# Substitutions in a nanobody against a Clostridium phosphohydrolase

The target is a metal dependent phosphohydrolase from Clostridium.

Target sequence: MISPTITNQFNNNIEICKTLKILQTIKEKDINTYNHSVNVAKLTYDYCVYYDLDNKGNIFLSALLHDTGKIFIDPVILNKPGKLTNMEFSKIQQHPILGYEFLKQHNMGEYISQAALLHHICEDNKGGYPKFNIAKPDYIRLISICDSFEVMTCNNRLYQNRISTLKALEEIENNIGIQFNSRIANKFIDWIKDTQ

Starting nanobody sequence: QVQLQESGGGLVQAGGSLRLSCAASERIFRRNDMGWFRQAPGREREFLAQILPYYNLTYYAESVKDRTTISRDNAKNTVYLEMNNLNADDTGIYFCAAQEEIAAMEEDEVDYWGQGTQVTVSS

Predicted structure:
Amino acid sequence: MISPTITNQFNNNIEICKTLKILQTIKEKDINTYNHSVNVAKLTYDYCVYYDLDNKGNIFLSALLHDTGKIFIDPVILNKPGKLTNMEFSKIQQHPILGYEFLKQHNMGEYISQAALLHHICEDNKGGYPKFNIAKPDYIRLISICDSFEVMTCNNRLYQNRISTLKALEEIENNIGIQFNSRIANKFIDWIKDTQ
Amino acid sequence: QVQLQESGGGLVQAGGSLRLSCAASERIFRRNDMGWFRQAPGREREFLAQILPYYNLTYYAESVKDRTTISRDNAKNTVYLEMNNLNADDTGIYFCAAQEEIAAMEEDEVDYWGQGTQVTVSS
């Protein structure tokens, strides 16, 4: 018999139900956001397993829902081929706040909701969005790295061409101390190199 | 090519428990949400429980959550359903299900079904 404590340590039936319903809403609104969100969550989960992190279930759910705010952005803008205008990009930049508000309204708790709010804040607090002067928790630093890595390596993104795993790791490394936290980014790079 | 195979059905006394197994191919098991439905005579298939492959996150139908456990054994590519305190309303055919997308399972969205195993609850 598989131990019930392993299967239920991190689960809340209501929280899982809400997560799956929100994810279905994301899928119905924009399949590309759904696929990206699932891919980021899988990548984040695999990192957590490799390093045996605590709270893997909540981290996984946080990654699944990090882009929820995109349900409020016009799919024509989200899926536009080629370059976005500054106005179009400004509209996309609203998704962290919109996602945070939506997840809070659905009582998803601060842990999950905060990932939507903060995943685009840069480590140096000079770039990124929204503009907060705050240090991200480590699990959100991880989601930020996984988000960028998925975007760089996956062909389902309309705004950029896929690049190799090695080039994506170089880009992450070059942005340590700017966009990414050095400790988490180096562990991510080590993990990908060790399993590839 | 057997994709999903249920076992462990049969006759169970009221107030007793059931434990069903679903053996899956490795490809289905590793990539899919796994779950259980049942169909009582003359009724539609009813969702019971779902388990995601990621950290064994579980989701249960409200009607059975207090007496039901879904679990998985990764070494055996097998999903289990345990249900306690059975009554006559639990009689029916129990189906293993697999779904490629991460979403709440609904009958028309399930990608793979098992053949089903009969459970009969007697007084």
């Amino acid at each position: 018999m598989i131990s019930p404590t392993i299967t239920n340590q991190f689960n809340n039936n209501i929280e899982i139900c809400k997560t799956l319903k929100i994810l279905q809403t994301i899928k119905e609104k924009d399949i590309n956001t759904y696929n990206h969100s699932v891919n980021v969550a899988k990548l984040t989960y695999d990192y957590c397993v490799y390093y045996d992190l605590d709270n893997k279930g909540n981290i996984f759910l946080s990654a699944l829902l990090h882009d929820t705010g995109k349900i409020f952005i016009d799919p024509v803008i989200l899926n536009k081929p080629g370059k976005l205008t500054n106005m179009e990009f400004s509209k996309i930049q609203q998704h962290p706040i919109l996602g945070y508000e939506f997840l809070k309204q659905h009582n998803m708790g601060e842990y999950i909701s905060q990932a939507a709010l903060l995943h685009h804040i840069c480590e140096d607090n000079k770039g990124g969005y929204p503009k907060f002067n705050i240090a991200k928790p480590d699990y959100i630093r991880l989601i930020s790295i996984c988000d960028s890595f998925e975007v760089m390596t996956c062909n389902n993104r309309l705004y950029q061409n896929r690049i190799s795993t090695l080039k994506a790791l170089e880009e992450i490394e070059n942005n340590i101390g700017i966009q990414f936290n050095s400790r988490i980014a180096n562990k991510f790079i080590d993990w990908i190199k060790d399993t590839q | 090519q057997v994709q999903l195979q249920e076992s462990g059905g049969g006759l169970v006394q009221a107030g007793g428990s059931l434990r069903l197994s679903c053996a899956a191919s490795e490809r289905i098991f590793r990539r899919n949400d796994m779950g259980w439905f049942r169909q009582a005579p003359g009724r539609e298939r009813e969702f019971l429980a779902q388990i995601l492959p990621y950290y064994n996150l579980t989701y249960y139908a409200e009607s059975v959550k207090d007496r039901t456990t879904i679990s998985r054994d990764n070494a055996k590519n097998t999903v289990y359903l345990e249900m306690n305190n059975l009554n006559a309303d639990d009689t029916g055919i129990y189906f293993c299900a697999a779904q490629e997308e991460i979403a709440a399972m609904e009958e028309d969205e399930v990608d793979y079904w098992g053949q089903g195993t009969q459970v009969t609850v007697s007084s």

Every structure and binding outcome here comes from computation rather than from experiment.

## CDR2 and the target surface from Ile16 to Phe60

Step 1 is L57Y, in CDR2, where binder Leu57 rests against target Ile16 and Phe60. Swap in tyrosine and the nanobody ends up a stronger predicted binder, so this becomes the baseline. Tyr57 keeps target Ile16, trades Phe60 for Asn12, Gly57 and Leu61, and hydrogen bonds to the Gly57 backbone. The larger ring probably spans this mostly nonpolar patch better than leucine.

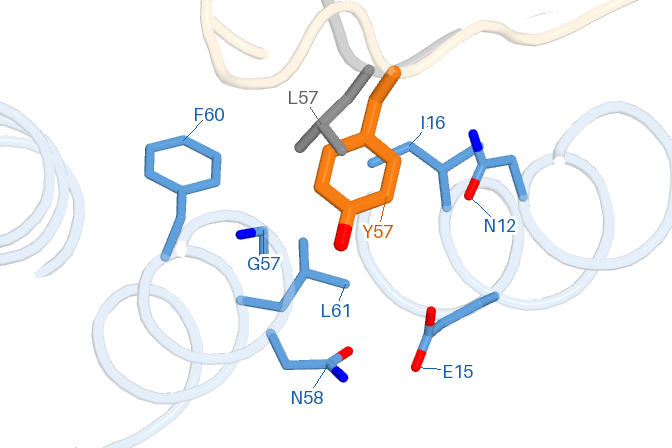
L57Y near target Asn12, Ile16, Gly57 and Leu61, with the old side chain gray, the new one orange and target residues blue. In every panel, a dashed line is a polar contact in that particular model; some don't hold up in repeat predictions, and the text doesn't count them.

Step 2 is N56G/Y57F. Binder Asn56 has no lasting target contact, and Tyr57 has the contacts just described. The variant's predicted engagement intensifies, and both substitutions carry forward. Gly56 also lacks a steady partner, while Phe57 gives up the hydrogen bond and target Asn12 but picks up Phe60. Binder Tyr55 reaches target Phe60 too, losing its backbone hydrogen bond to Tyr45, and binder Tyr59 reaches target Leu20. Better nonpolar packing or glycine's backbone freedom could be responsible.

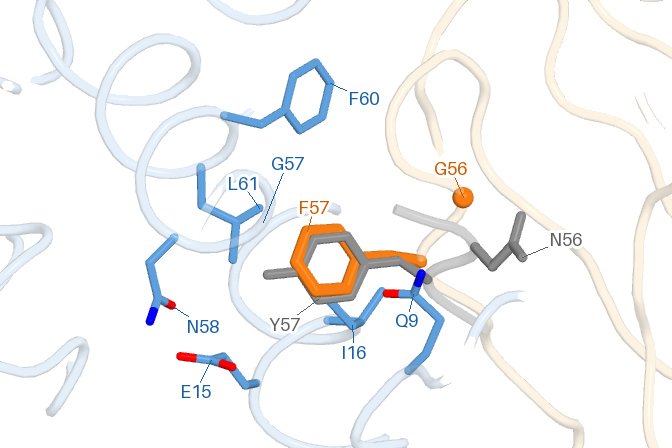
N56G/Y57F with target Ile16, Gly57, Phe60 and Leu61.

Step 3 is F57Y/Y59H. Binder Phe57 touches target Ile16, Gly57, Phe60 and Leu61, and binder Tyr59 lies along target Asn13, Ile16, Cys17 and Leu20. With this pair, the nanobody is expected to bind far less tightly, and the baseline stands. Tyr57 recovers its hydrogen bond but leaves target Phe60, and His59 retains only target Cys17 and Leu20. Thinner coverage may explain the loss, though neither substitution is isolated.

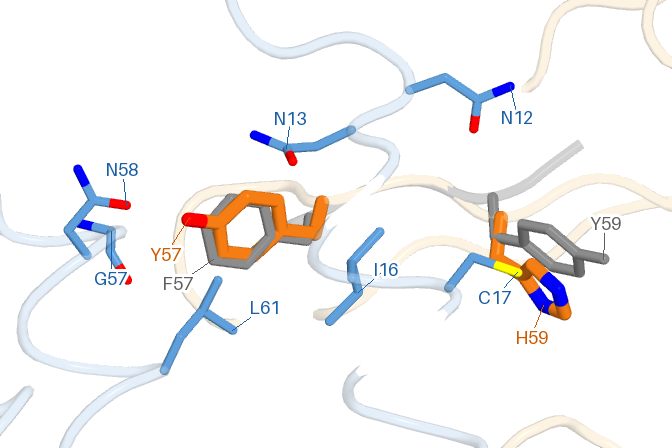
F57Y/Y59H with target Asn13, Ile16, Cys17 and Gly57.

Step 4, Y55E, replaces a binder ring that contacts target Tyr45, Lys56, Gly57 and Phe60. Predicted binding worsens, so the substitution is dropped. Glu55 makes a backbone hydrogen bond to target Tyr45 but nestles only against Gly57. In this pose, glutamate apparently fails to replace the surface the ring covers.

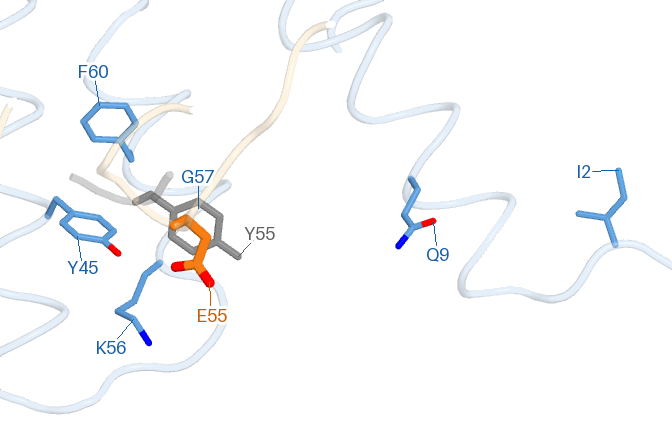
Y55E beside target Tyr45, Lys56, Gly57 and Phe60.

Step 5 is Q50I/T58Q. Binder Gln50 only grazes target Leu20, and binder Thr58 brushes target Asn13 and Ile16. Per the model, binding moves sharply downward, leaving the baseline in place. The variant has no reliable modelled placement, so contacts cannot explain the result.

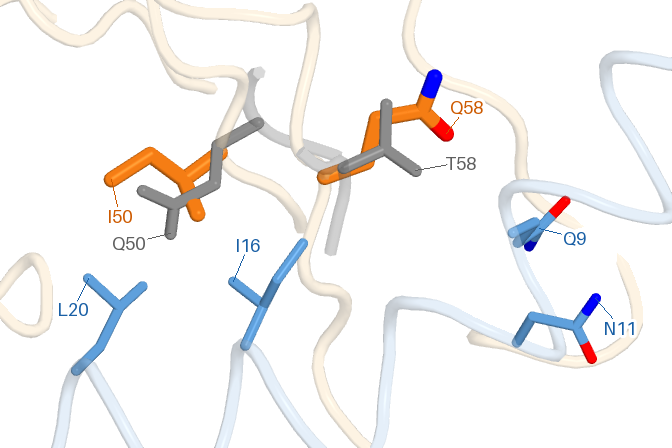
Q50I/T58Q with target Gln9, Asn11, Ile16 and Leu20.

Step 6, Y55D, again removes the binder ring lying against target Tyr45, Lys56, Gly57 and Phe60. Swap in aspartate and the nanobody ends up a much weaker predicted binder, so Tyr55 stays. The complex is too uncertain to read. Aspartate is shorter than glutamate and may bring its charge into the interface while replacing even less of the ring's packing.

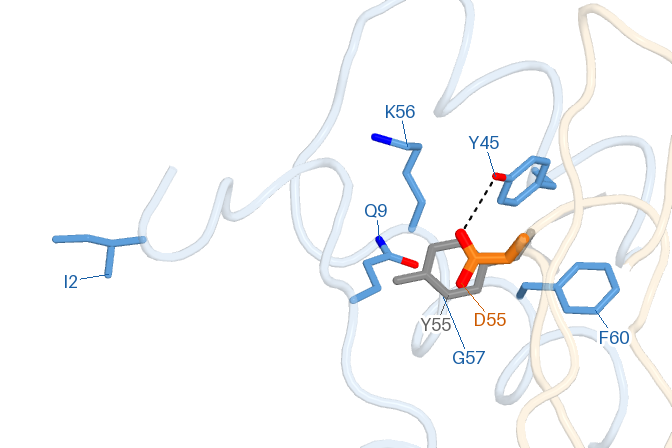
Y55D beside target Tyr45, Lys56, Gly57 and Phe60.

## CDR3 near target Leu20, and the CDR2 flanks

Step 7 is A104P, in CDR3, where binder Ala104 makes only glancing contact with target Leu20. The variant's modelled engagement intensifies, and Pro104 joins the baseline. Proline sits against target Leu20 and Gln24. Its ring probably adds useful surface against this helix, and may also stiffen the loop.

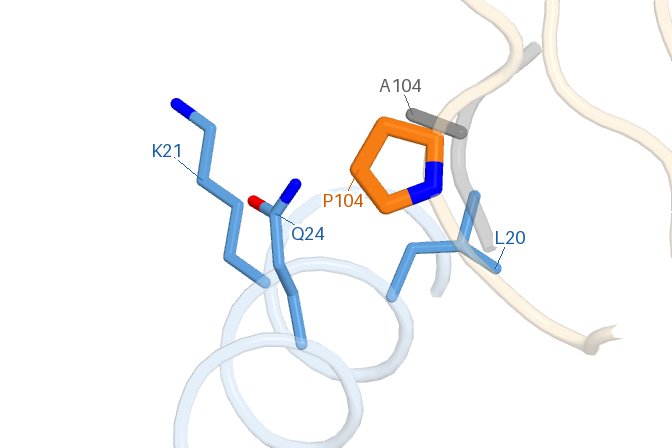
A104P facing target Leu20, Lys21 and Gln24.

Step 8 is T58V. In the current baseline, binder Thr58 hydrogen bonds to target Asn11. With valine, the nanobody is expected to bind less tightly, and threonine is retained. Val58 merely skims target Gln9, Asn11, Asn13 and Ile16. Valine has threonine's shape without its hydroxyl, so the lost hydrogen bond is the likely cost in this pose.

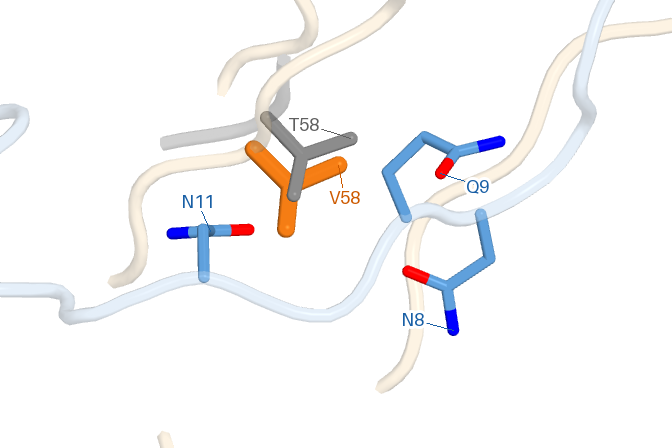
T58V near target Asn8, Gln9 and Asn11.

Step 9 is Y55F/P104A. Binder Tyr55 contacts target Tyr45, Lys56, Gly57 and Phe60, while binder Pro104 contacts target Leu20 and Gln24. Computed binding worsens greatly, and neither substitution is kept. Phe55 loses target Phe60, and Ala104 hardly reaches target Leu20. Undoing step 7 probably accounts for some of the drop, but the share owed to the tyrosine hydroxyl is unresolved.

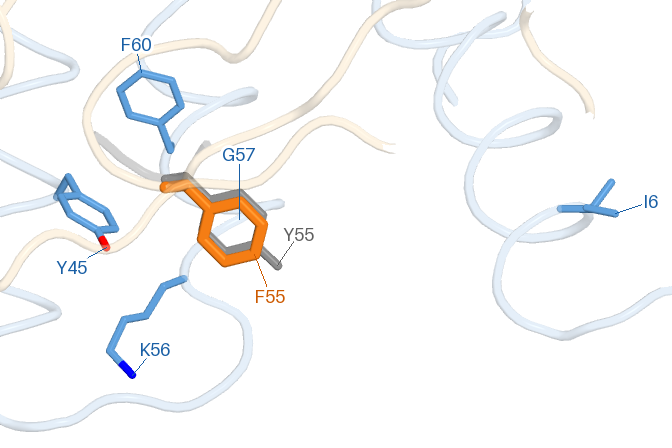
Y55F with target Tyr45, Lys56, Gly57 and Phe60.

Step 10 is P53N/Y54L/I102T. Binder Pro53 grazes target Phe60, and binder Tyr54 lies against target Lys42, Tyr45 and Phe60. Binder Ile102 touches target Leu23 and Val38, with a backbone hydrogen bond to Tyr34. Per the model, binding falls far below the baseline, which stands. No trustworthy arrangement emerges. Making two nonpolar positions polar while removing an aromatic ring could disturb both loops, but the effects cannot be separated.

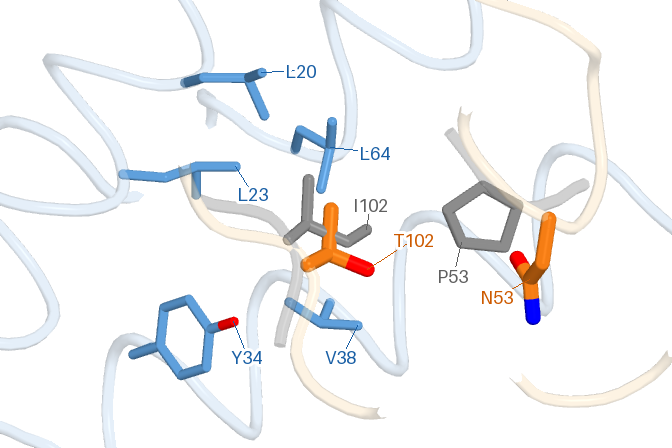
P53N and I102T with target Leu23, Tyr34, Val38 and Leu64.

Step 11 is Y54L/T58R, replacing the binder ring against target Lys42, Tyr45 and Phe60 and the threonine bonded to target Asn11. Swap in this pair and the nanobody ends up a weaker predicted binder, so both are dropped. Leu54 keeps the same partners, and Arg58 leans on target Asn11 with a backbone hydrogen bond. Binder Tyr55 loses target Phe60, however, and binder Ile102 loses target Val38. Either substitution may loosen the fit elsewhere.

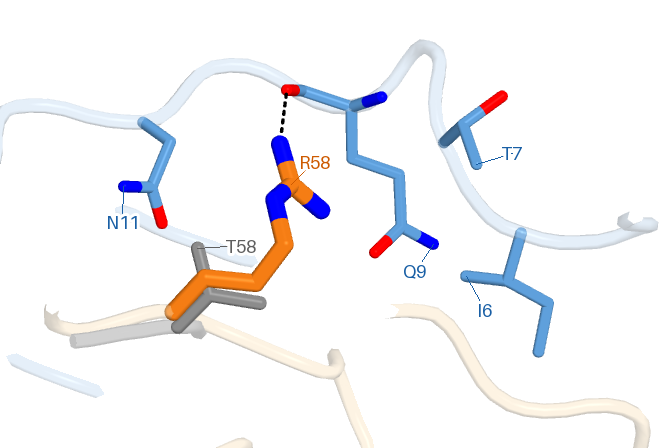
T58R near target Ile6, Thr7, Gln9 and Asn11.

## The two loops between target Tyr45 and Lys27

Step 12 is Y55E/A103V. Binder Tyr55 still contacts target Tyr45, Lys56, Gly57 and Phe60, and binder Ala103 just brushes target Leu20. The variant's predicted engagement intensifies, and it becomes the baseline.

The nanobody shifts on the target. Glu55 hydrogen bonds to target Tyr45 and rests against it, Lys56 and Gly57, while Val103 meets target Gln24. Binder Pro104 gains target Lys21, and binder Glu109 forms a salt bridge with target Lys27. In exchange, binder Leu52, Phe57 and Tyr59 lose target Leu20, Phe60 and Asn13, respectively. Since Y55E alone is unfavorable in step 4, glutamate probably depends on this new setting, which includes both Val103 and Pro104.

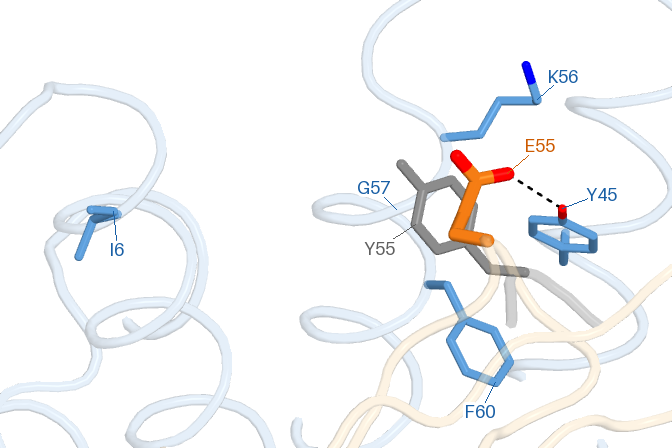
Y55E with target Ile6, Tyr45, Lys56, Gly57 and Phe60.

Step 13 is R31K/T58V/Y59T. Binder Arg31, in CDR1, has no persistent target contact. Binder Thr58 now only grazes target Asn13 and Ile16, and binder Tyr59 touches target Cys17 and Leu20. With these substitutions, the nanobody is expected to bind more tightly, and all three carry forward. Lys31 finds no steady partner and Val58 makes only light contact. Thr59 sits against target Ile16 and Cys17, and binder Leu52 regains target Leu20. Unlike in step 8, valine has no hydrogen bond to forfeit, which may be why it is tolerated.

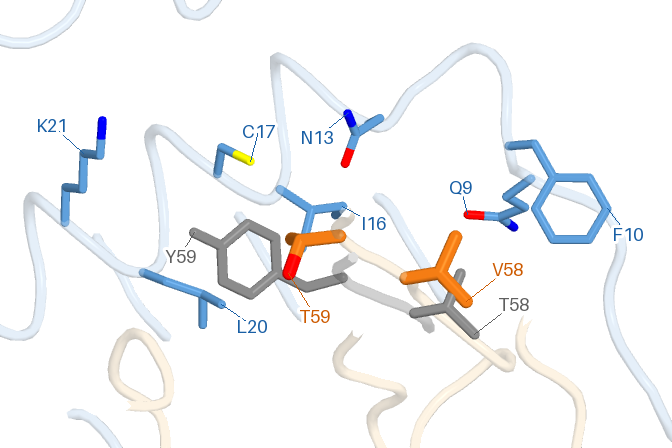
T58V and Y59T with target Gln9, Asn13, Ile16, Cys17 and Leu20.

Step 14, V58T/T59Y, reverses two of those substitutions. Binder Val58 skims target Gln9, Asn13 and Ile16, and binder Thr59 touches target Ile16 and Cys17. Predicted binding roughly holds, and the baseline is unchanged. Thr58 remains peripheral and Tyr59 returns to target Cys17 and Leu20, while binder Leu52 loses target Leu20 and binder Val103 loses target Tyr34. The two pairs seem interchangeable here. That hints at a role for R31K in step 13, although the contacts offer no explanation for it.

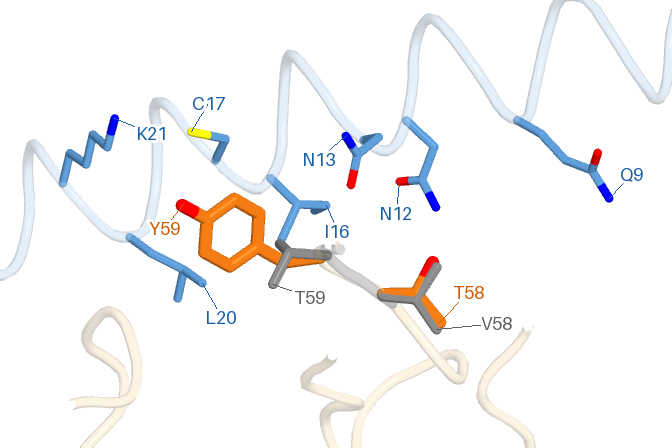
V58T/T59Y with target Asn13, Ile16, Cys17 and Leu20.

Step 15 is I102V. Binder Ile102 touches target Leu23 and makes a backbone hydrogen bond to target Tyr34. Per the model, binding moves downward, so isoleucine stays. Val102 keeps both interactions and even adds target Val38, so the contacts do not account for the loss. The smaller side chain may fill this nonpolar site less completely.

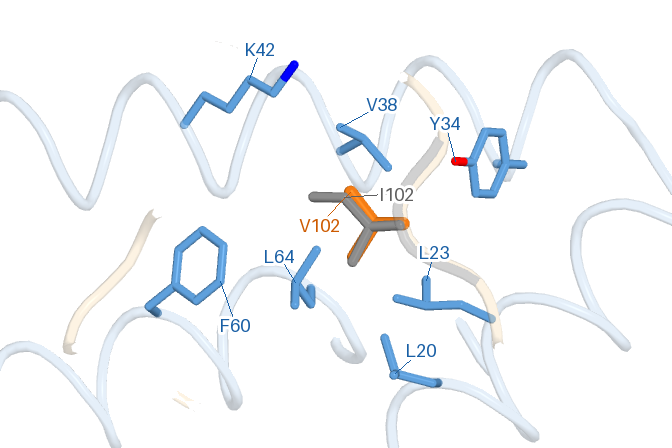
I102V among target Leu20, Leu23, Tyr34 and Val38.

## The whole interface

The best design is the one from step 13, predicted to bind far better than the start. It carries R31K/Y55E/N56G/L57F/T58V/Y59T/A103V/A104P.

Final sequence: QVQLQESGGGLVQAGGSLRLSCAASERIFRKNDMGWFRQAPGREREFLAQILPYEGFVTYAESVKDRTTISRDNAKNTVYLEMNNLNADDTGIYFCAAQEEIVPMEEDEVDYWGQGTQVTVSS

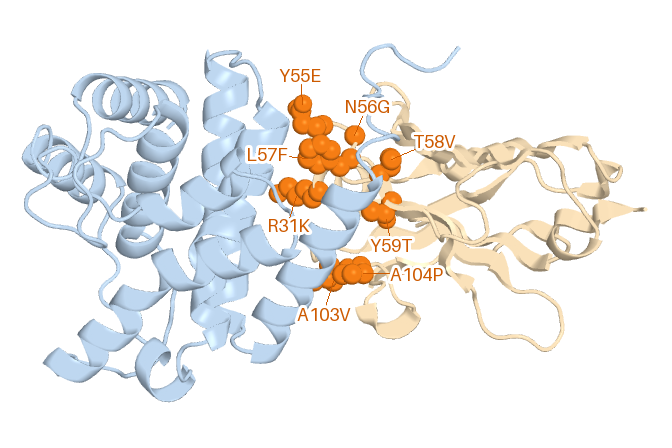
The final complex, with the target pale blue, the binder pale orange and side chains that differ from the start as orange spheres.

The predictions favor an interface carried by CDR2 and CDR3. In CDR2, they favor an aromatic ring at binder position 57 against target Ile16, Gly57 and Leu61, with binder Tyr54 retained against target Lys42, Tyr45 and Phe60. Binder position 55 suits tyrosine in the earlier pose, and accepts glutamate in the shifted one, alongside Val103 and Pro104. Position 58 prefers threonine to valine when it can hydrogen bond to target Asn11. Otherwise, binder Val58/Thr59 and Thr58/Tyr59 serve about equally.

In CDR3, the predictions favor a nonpolar run of Ile102, Val103 and Pro104 against target Leu20, Lys21, Leu23, Gln24 and Tyr34. The best design also pairs binder Glu101 and Glu109 with target Lys27, and keeps backbone hydrogen bonds from binder Tyr60 and Ile102 to target Asn13 and Tyr34, respectively.

They disfavor aspartate at binder position 55, valine at 102 and alanine at 104, along with the combinations F57Y/Y59H, Q50I/T58Q, Y54L/T58R and P53N/Y54L/I102T.